Target, a methyltransferase type 11 domain-containing protein from Eubacteriales: MWQRKKNPKLKVRLGEFLKIPYDNKTFDIIVSTYAFHHLDDKEKIIAIGELIRVLKDNGKIVIGDLMFENEEAKDRLFASLTKEQICEIEDEYYSSIDFLQKEFKKYNKTISYTQIDYINFIIEVI

Starting minibinder, 65 residues: SKKILIIGPPLYIDKSKVDNKNLVDVKQYSDTKAEFTYKDGSKKTIKDKGKKGAPPILIHEVIEN

The two are predicted to dock like this:
């Protein structure tokens, strides 16, 4: 009886966002979940550069994370939160969609996004 | 026909405690605790003190069909 046949070539290693240990143009698809909000803006810029480097020319990036659509959306959310809730959010570096659009545009990439709830987004970068 | 990189949530542990060369699996319990399984079948659980100093480790999974 076969066991775990659904993932025939799965390899696992430790890695980093700021120096991805693979060659240029290696992947057709890159998926990142709940990692970007741990990086400040300077680190995000480096990470985006690394994601693009290892992505094949026709590849796609999918990012699922805690984000704000823009500064206005952030302000509206904060107006409904307690001080303690705001402090918890501000301890991390939630991305704005505007910031990600700007940074990926530098590499001639476009973003489409779907808001899952008030702070969870899925973006596709093509 | 496709090669996929999956980058998981951060893990705040001392990377030097992990034998990355022989790593075959990671079971993450929290952002500071994980169990590492190696090629020889051995397992090691590492728990660290939390977010300090070095950048977090991100588990990379590569799928190739």
């Amino acid at each position: 009886m076969w066991q775990r046949k659904k993932n025939p070539k799965l390899k696992v290693r430790l890695g980093e966002f700021l120096k991805i240990p693979y060659d240029n143009k290696t992947f057709d698809i890159i998926v990142s979940t709940y990692a970007f909000h741990h990086l400040d803006d300077k680190e995000k810029i480096i990470a985006i550069g690394e994601l693009i480097r290892v992505l094949k020319d026709n590849g796609k990036i999918v990012i699922g994370d805690l984000m704000f659509e823009n500064e206005e959306a952030k302000d509206r959310l904060f107006a409904s939160l307690t001080k303690e809730q705001i402090c918890e959010i501000e301890d991390e570096y939630y991305s704005s969609i505007d910031f990600l659009q700007k940074e990926f545009k530098k590499y001639n990439k476009t973003i489409s996004y779907t808001q899952i709830d008030y702070i969870n987004f899925i973006i596709e970068v093509i | 026909s496709k090669k996929i990189l999956i980058i998981g949530p951060p893990l705040y542990i001392d990377k030097s405690k992990v034998d990355n060369k022989n790593l075959v699996d990671v079971k993450q319990y929290s952002d500071t605790k994980a169990e590492f399984t190696y090629k020889d079948g051995s397992k090691k659980t590492i728990k660290d003190k939390g977010k300090k100093g070095a950048p977090p480790i991100l588990i990379h999974e590569v799928i190739e069909n």

The site centered on two target strands, each paired with a binder strand through backbone hydrogen bonds. The binder's first strand ran along target residues 28 to 33, and its fifth along residues 9 to 15. Binder loops reached target L14, E16 and the helical residue H38. All structures here were predicted and all binding outcomes inferred from them; nothing was measured. Each step modified the parent, meaning the best design up to that point.

## Step 1: K21E + L58I

K21E + L58I was predicted to be beneficial, and this design became the parent. Binder L58 had made a backbone hydrogen bond with target G15 and rested against F17 and A35, whereas I58 only grazed the target. The fifth strand shifted its pairing, or register, by one residue, so that binder I57 now bonded to G15. Loop position 21 had no lasting contact in either form. This suggests that the strand change mattered more, although the two were not separated.

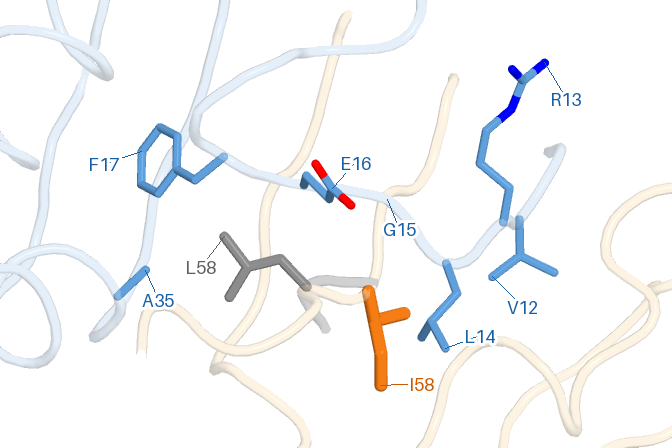
Binder L58I, with the old side chain in gray, the new one in orange and target residues, including G15, F17 and A35, in blue. The close-ups each come from a single predicted structure, whose polar contacts are dashed; the discussion ignores those that don't recur across predictions.

## Step 2: K3F + I4L + P9I + D25P

Predicted affinity decreased sharply with K3F + I4L + P9I + D25P. Binder F3 kept the backbone bonds of K3 but lost target T26, L4 still lay against target I29, and I9 gained a firmer contact with target Y34. These modest changes hardly explain the drop. Proline lacks a backbone NH and may have disturbed the binder's second strand at position 25.

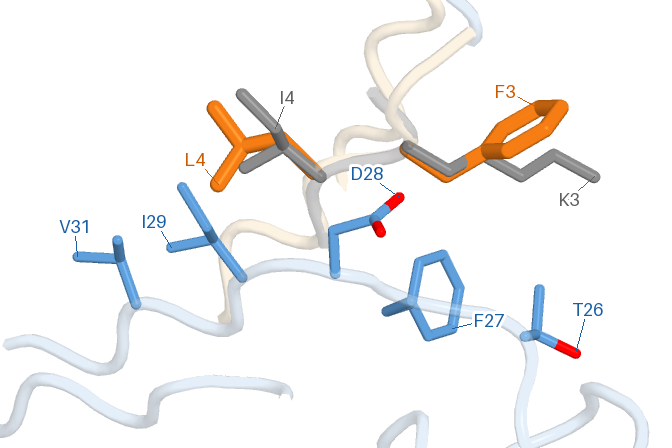
Binder K3F + I4L beside target T26, F27, D28 and I29.

## Step 3: N20H + L23V

The calculation disfavored N20H + L23V. In this binder loop, N20 had touched target R13 and hydrogen-bonded to the backbone of L14; histidine stayed against L14 but lost both interactions. The shorter valine gave up the packing of L23 against target V12 and R13. Either substitution could have loosened the loop's hold.

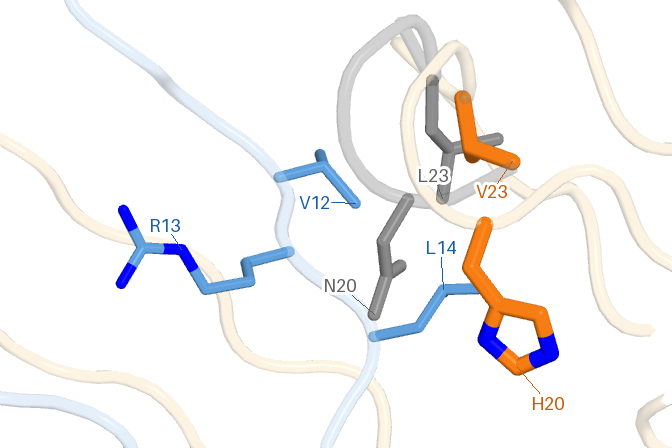
Binder N20H + L23V near target V12, R13 and L14.

## Step 4: K2L + L23N + D25I + I57V

K2L + L23N + D25I + I57V was predicted to be strongly deleterious. Binder L2 still met target D28, and position 25 had little contact to lose. However, the polar N23 let go of target V12 and R13, while V57 lost the backbone bond to target G15 and the packing against E16 and F17. Weakening both the loop and the fifth strand may account for the size of the loss.

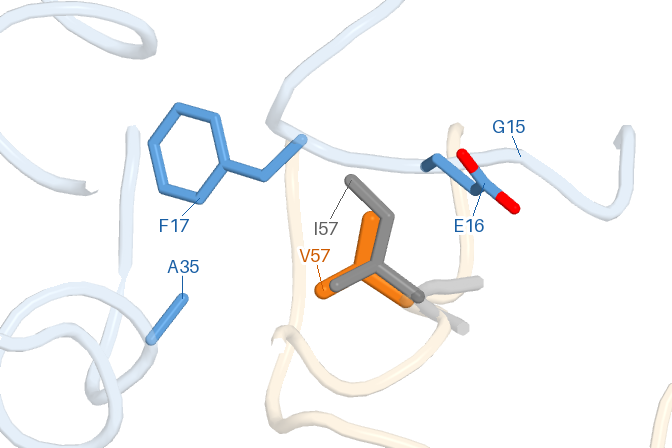
Binder I57V with target G15, E16, F17 and A35.

## Step 5: S1Q + Y12N + I59L + H60M

Predicted affinity was essentially unchanged by S1Q + Y12N + I59L + H60M, so the parent was kept. Binder position 1 stayed peripheral, and N12 lost the tyrosine's hydrogen bond and packing with target H38. Meanwhile, M60 took over the backbone bond to target R13 from position 59 and settled against target I20, P21 and Y22. Gains and losses may have canceled.

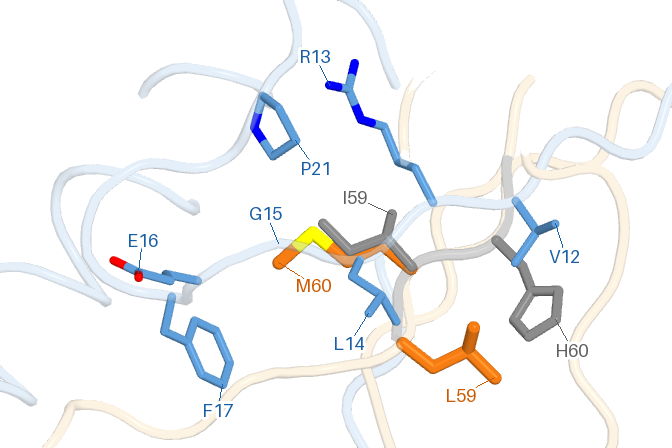
Binder I59L + H60M alongside target V12, R13, G15 and P21.

## Step 6: H60Y

H60Y was favored by the calculation and carried forward. The parent's histidine lay against target L10 and V12. Tyrosine instead paired with the backbone of target R13, nestled against G15, I20, P21 and Y22, and hydrogen-bonded to the backbone of E16. A large ring with a polar tip plausibly suited this patch, which offers both nonpolar surface and backbone partners.

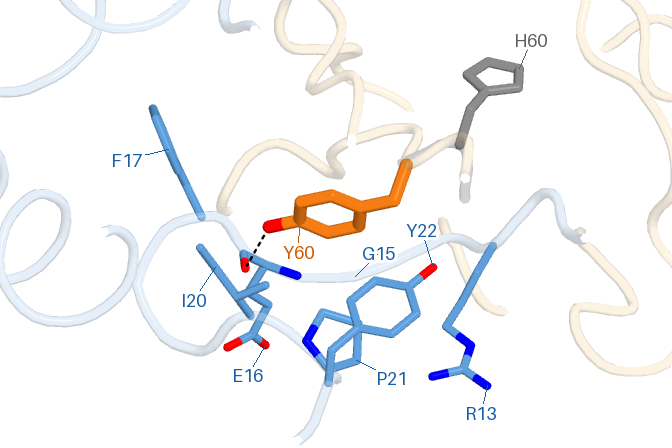
Binder H60Y among target R13, E16, I20, P21 and Y22.

## Step 7: K2L + D25Q

K2L + D25Q was predicted to be neutral and was not retained. Binder L2 touched target D28 as lysine had, and Q25, like aspartate, only skimmed target V12. Small contacts came and went elsewhere. A positive charge beside D28 appeared dispensable, making K2L an unlikely cause of the loss in step 4.

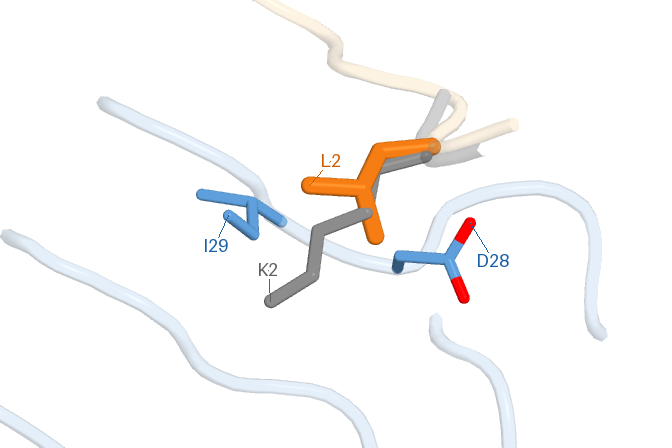
Binder K2L next to target D28 and I29.

## Step 8: G8K + K15L + A54I + I59L

Predicted affinity increased with G8K + K15L + A54I + I59L, giving a new parent. Binder L15 packed against target L14, and I54 reached target L18 and E43, where alanine had made no stable contact. L59 took the backbone bond to target R13 and touched P21, leaving Y60 against target L10 and V12. K8 remained marginal, although neighboring I7 gained a hydrogen bond to target T33. Added nonpolar contact is a reasonable explanation, but no single substitution can be credited.

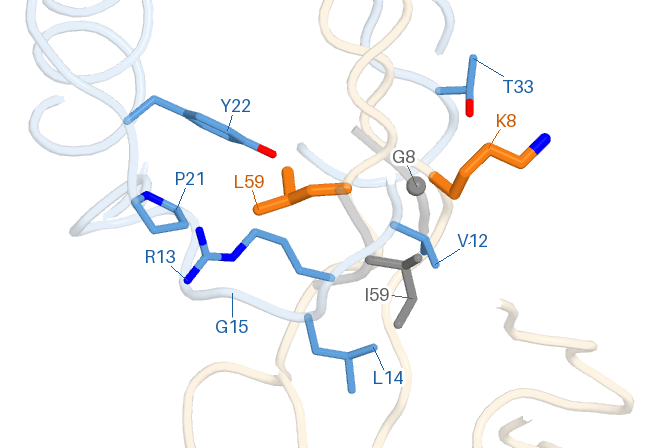
Binder G8K + I59L with target R13, P21, Y22 and T33.

## Step 9: K2I

The calculation was indifferent to K2I, and the parent stayed. Isoleucine, at the start of the binder's first strand, rested against target D28 just as lysine did. As with leucine earlier, the contact seemed not to depend on charge.

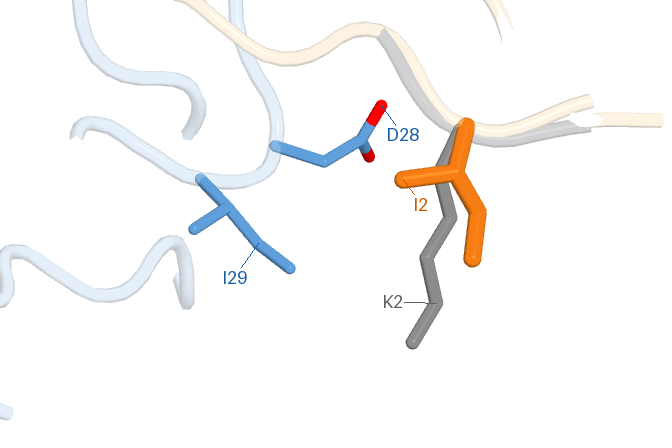
Binder K2I beside target D28 and I29.

## Step 10: V24I

V24I was predicted to be harmless but offered no gain, and was set aside. Both side chains at this position in the binder's second strand merely brushed target V12. The extra carbon apparently found no useful surface to cover.

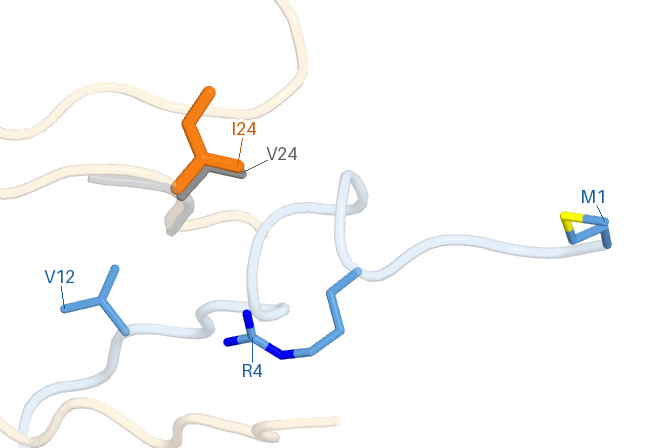
Binder V24I with target M1, R4 and V12.

## Step 11: I57V

I57V left predicted affinity about where it was, and the parent kept isoleucine. The smaller valine lost contact with target E16 but preserved the backbone bond to G15 and the packing against F17. In step 4, with another parent and other substitutions, valine had lost all of these. A contact lost in a combination need not be the fault of the residue that loses it.

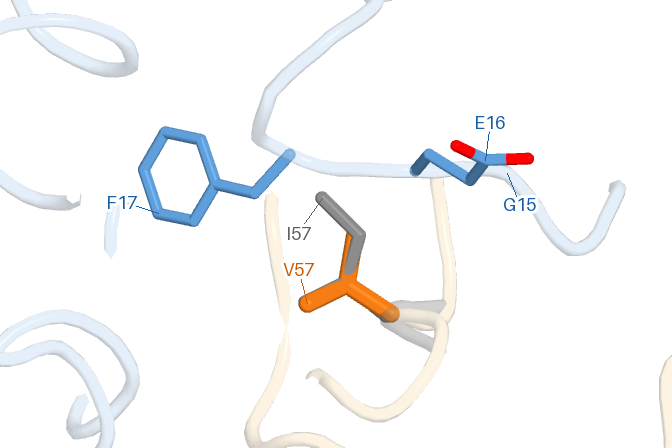
Binder I57V near target G15, E16 and F17.

## Step 12: K8G + T45I + I54A + Y60F

K8G + T45I + I54A + Y60F was predicted to be harmful. The contacts offer no clear cause: binder F60 stayed on target L10 and V12, position 45 stayed off the interface, and A54 still touched target L18 while trading packing against E43 for a backbone hydrogen bond. Greater flexibility at G8 or less nonpolar bulk at A54 might have contributed.

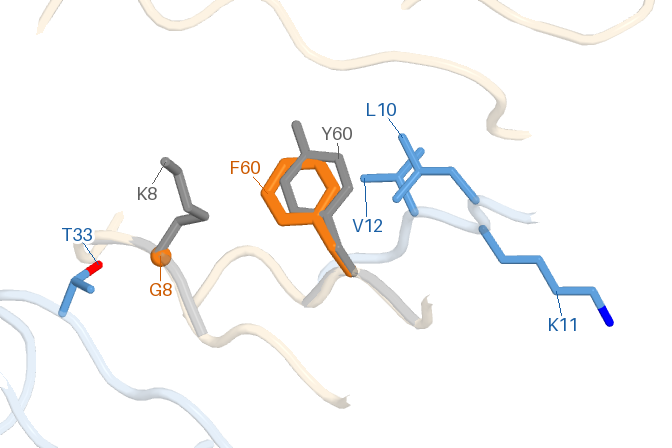
Binder K8G + Y60F with target L10, K11, V12 and T33.

## Step 13: L5Q + L11Y

The calculation strongly disfavored L5Q + L11Y. Binder L5 had sat against target Y22, F27 and I30 while its backbone paired with I29 and V31. Glutamine kept only a faint contact with V31, and binder P10 came away from target A35 and H38. Position 11 had scarcely engaged the target, so the likelier cause was placing a polar amide at a hydrophobic patch.

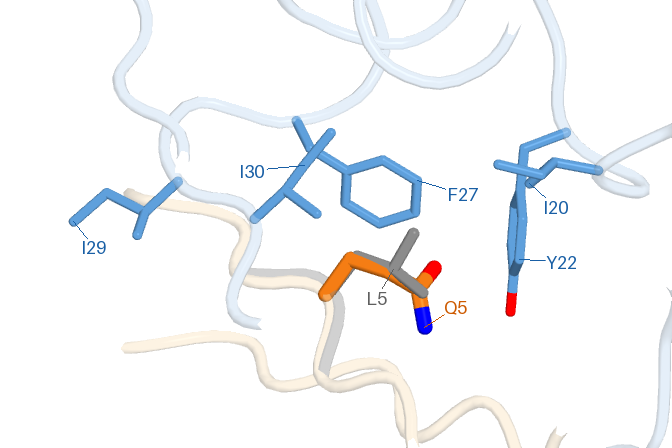
Binder L5Q among target I20, Y22, F27 and I30.

## Step 14: I63T

I63T was predicted to be neutral and was not adopted. Near the end of the binder's fifth strand, threonine made the same backbone hydrogen bond to target K9 as isoleucine. Both are beta-branched residues that suit strands, which may be enough where the backbone makes the contact.

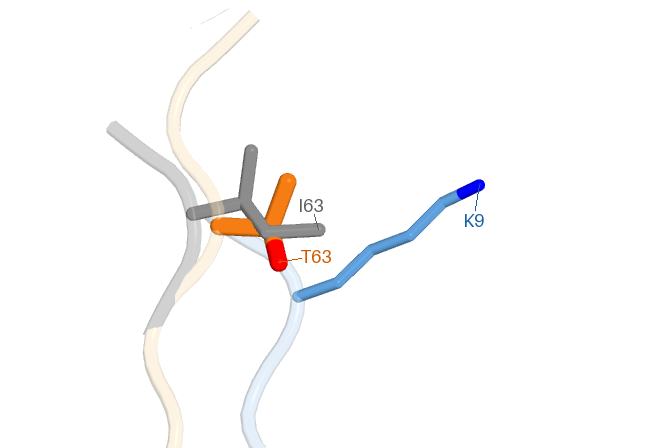
Binder I63T beside target K9.

## Step 15: L23A

With L23A alone, predicted affinity decreased. Leucine had extended from its binder loop to target V12 and R13, whereas alanine hardly reached V12. This isolated a position also changed in steps 3 and 4. Valine, asparagine and alanine all lost the packing, suggesting a need for leucine's reach and nonpolar surface.

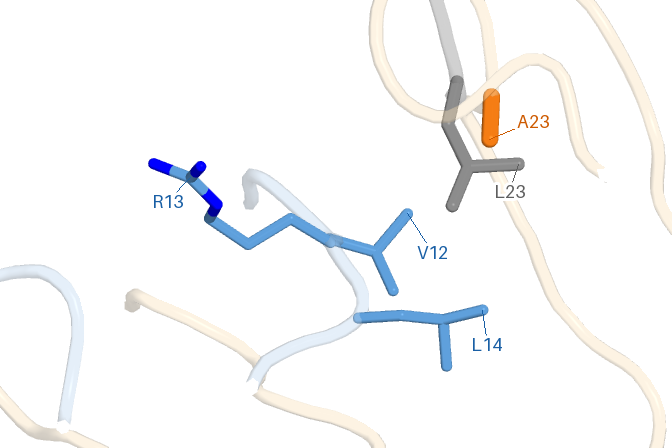
Binder L23A facing target V12, R13 and L14.

## Step 16: I4L + L15E + L59D + N65M

I4L + L15E + L59D + N65M was predicted to be deleterious, and the binder shifted on the target. Binder L4 kept its contact with target I29, and position 65 remained unengaged. E15 largely withdrew from target L14, while D59 lost the backbone bond to target R13 and the packing against R13 and P21. Carboxylates are costly to bury and aspartate is a poor strand former, so one or both acidic substitutions were probably responsible.

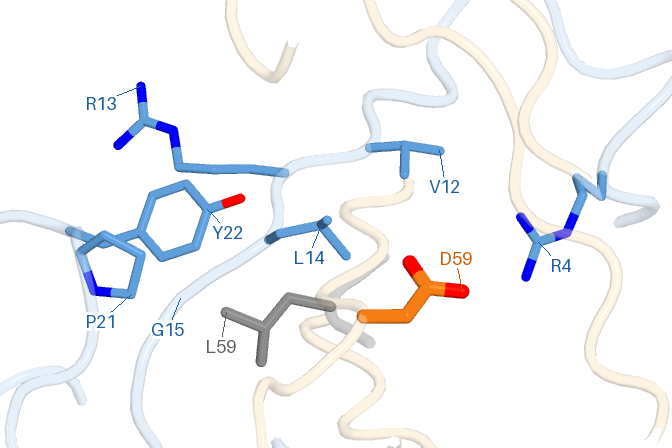
Binder L59D with target V12, R13, L14 and P21.

## Step 17: K2R + Y29L + I54K + I57V

Predicted affinity held steady with K2R + Y29L + I54K + I57V, leaving the parent in place. Binder R2 stayed against target D28, position 29 had no persistent contact, and V57 again held target G15 and F17. K54 exchanged the isoleucine's packing for a salt bridge with target E43, which may have compensated for losing L18.

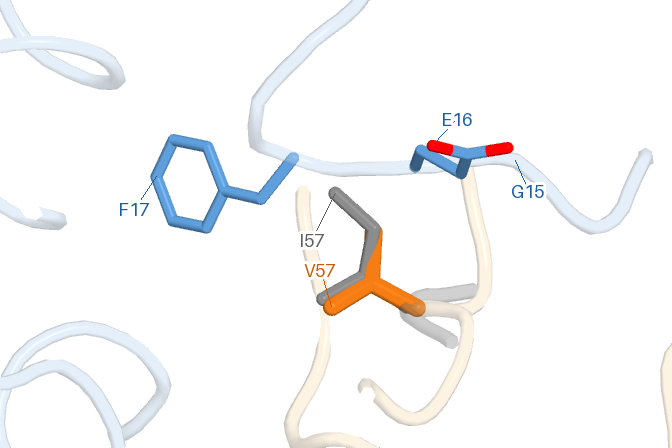
Binder I57V alongside target G15, E16 and F17.

## The resulting design

The best design came from step 8 and carried G8K + K15L + K21E + A54I + L58I + I59L + H60Y. The calculation favored it over the start by a wide margin, and its interface was predicted with confidence.

Its sequence: SKKILIIKPPLYIDLSKVDNENLVDVKQYSDTKAEFTYKDGSKKTIKDKGKKGIPPIILYEVIEN

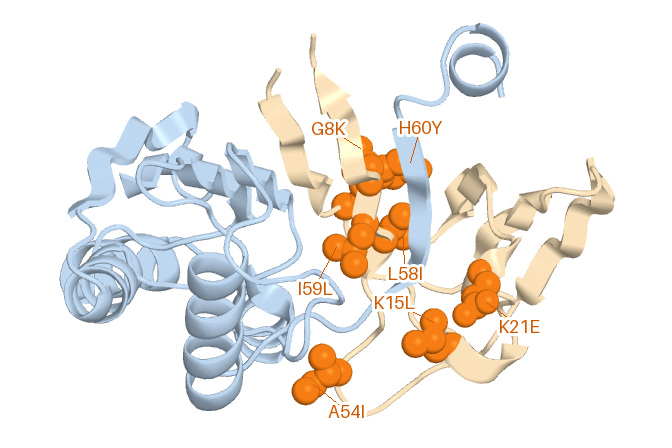
The whole final complex, with the target in pale blue, the binder in pale orange and side chains that differ from the start as orange spheres.

## What the predictions favored

The predictions favored a binder that paired with both target strands. Binder K3, L5 and I7 bonded along target residues 28 to 33, while I57, L59, E61 and I63 bonded to target G15, R13, K11 and K9, respectively.

Nonpolar side chains supported this framework. The clearest cases were leucine at binder position 23, against target V12 and R13, and leucine at 5, against target Y22, F27 and I30. Leucines at 15 and 59, covering target L14 and P21, were supported only by combinations. Tyrosine was preferred to histidine at 60, although its partners changed with the strand register. Position 54 appeared to accept either isoleucine for packing or lysine for a salt bridge, and positions 2, 24, 57 and 63 tolerated the single substitutions tried.

The calculations argued against shortening binder L23. They also disfavored combinations that put a polar residue at 5, acids at 15 and 59, or proline in the second strand, or that removed the hydrogen bond from N20 to the target backbone.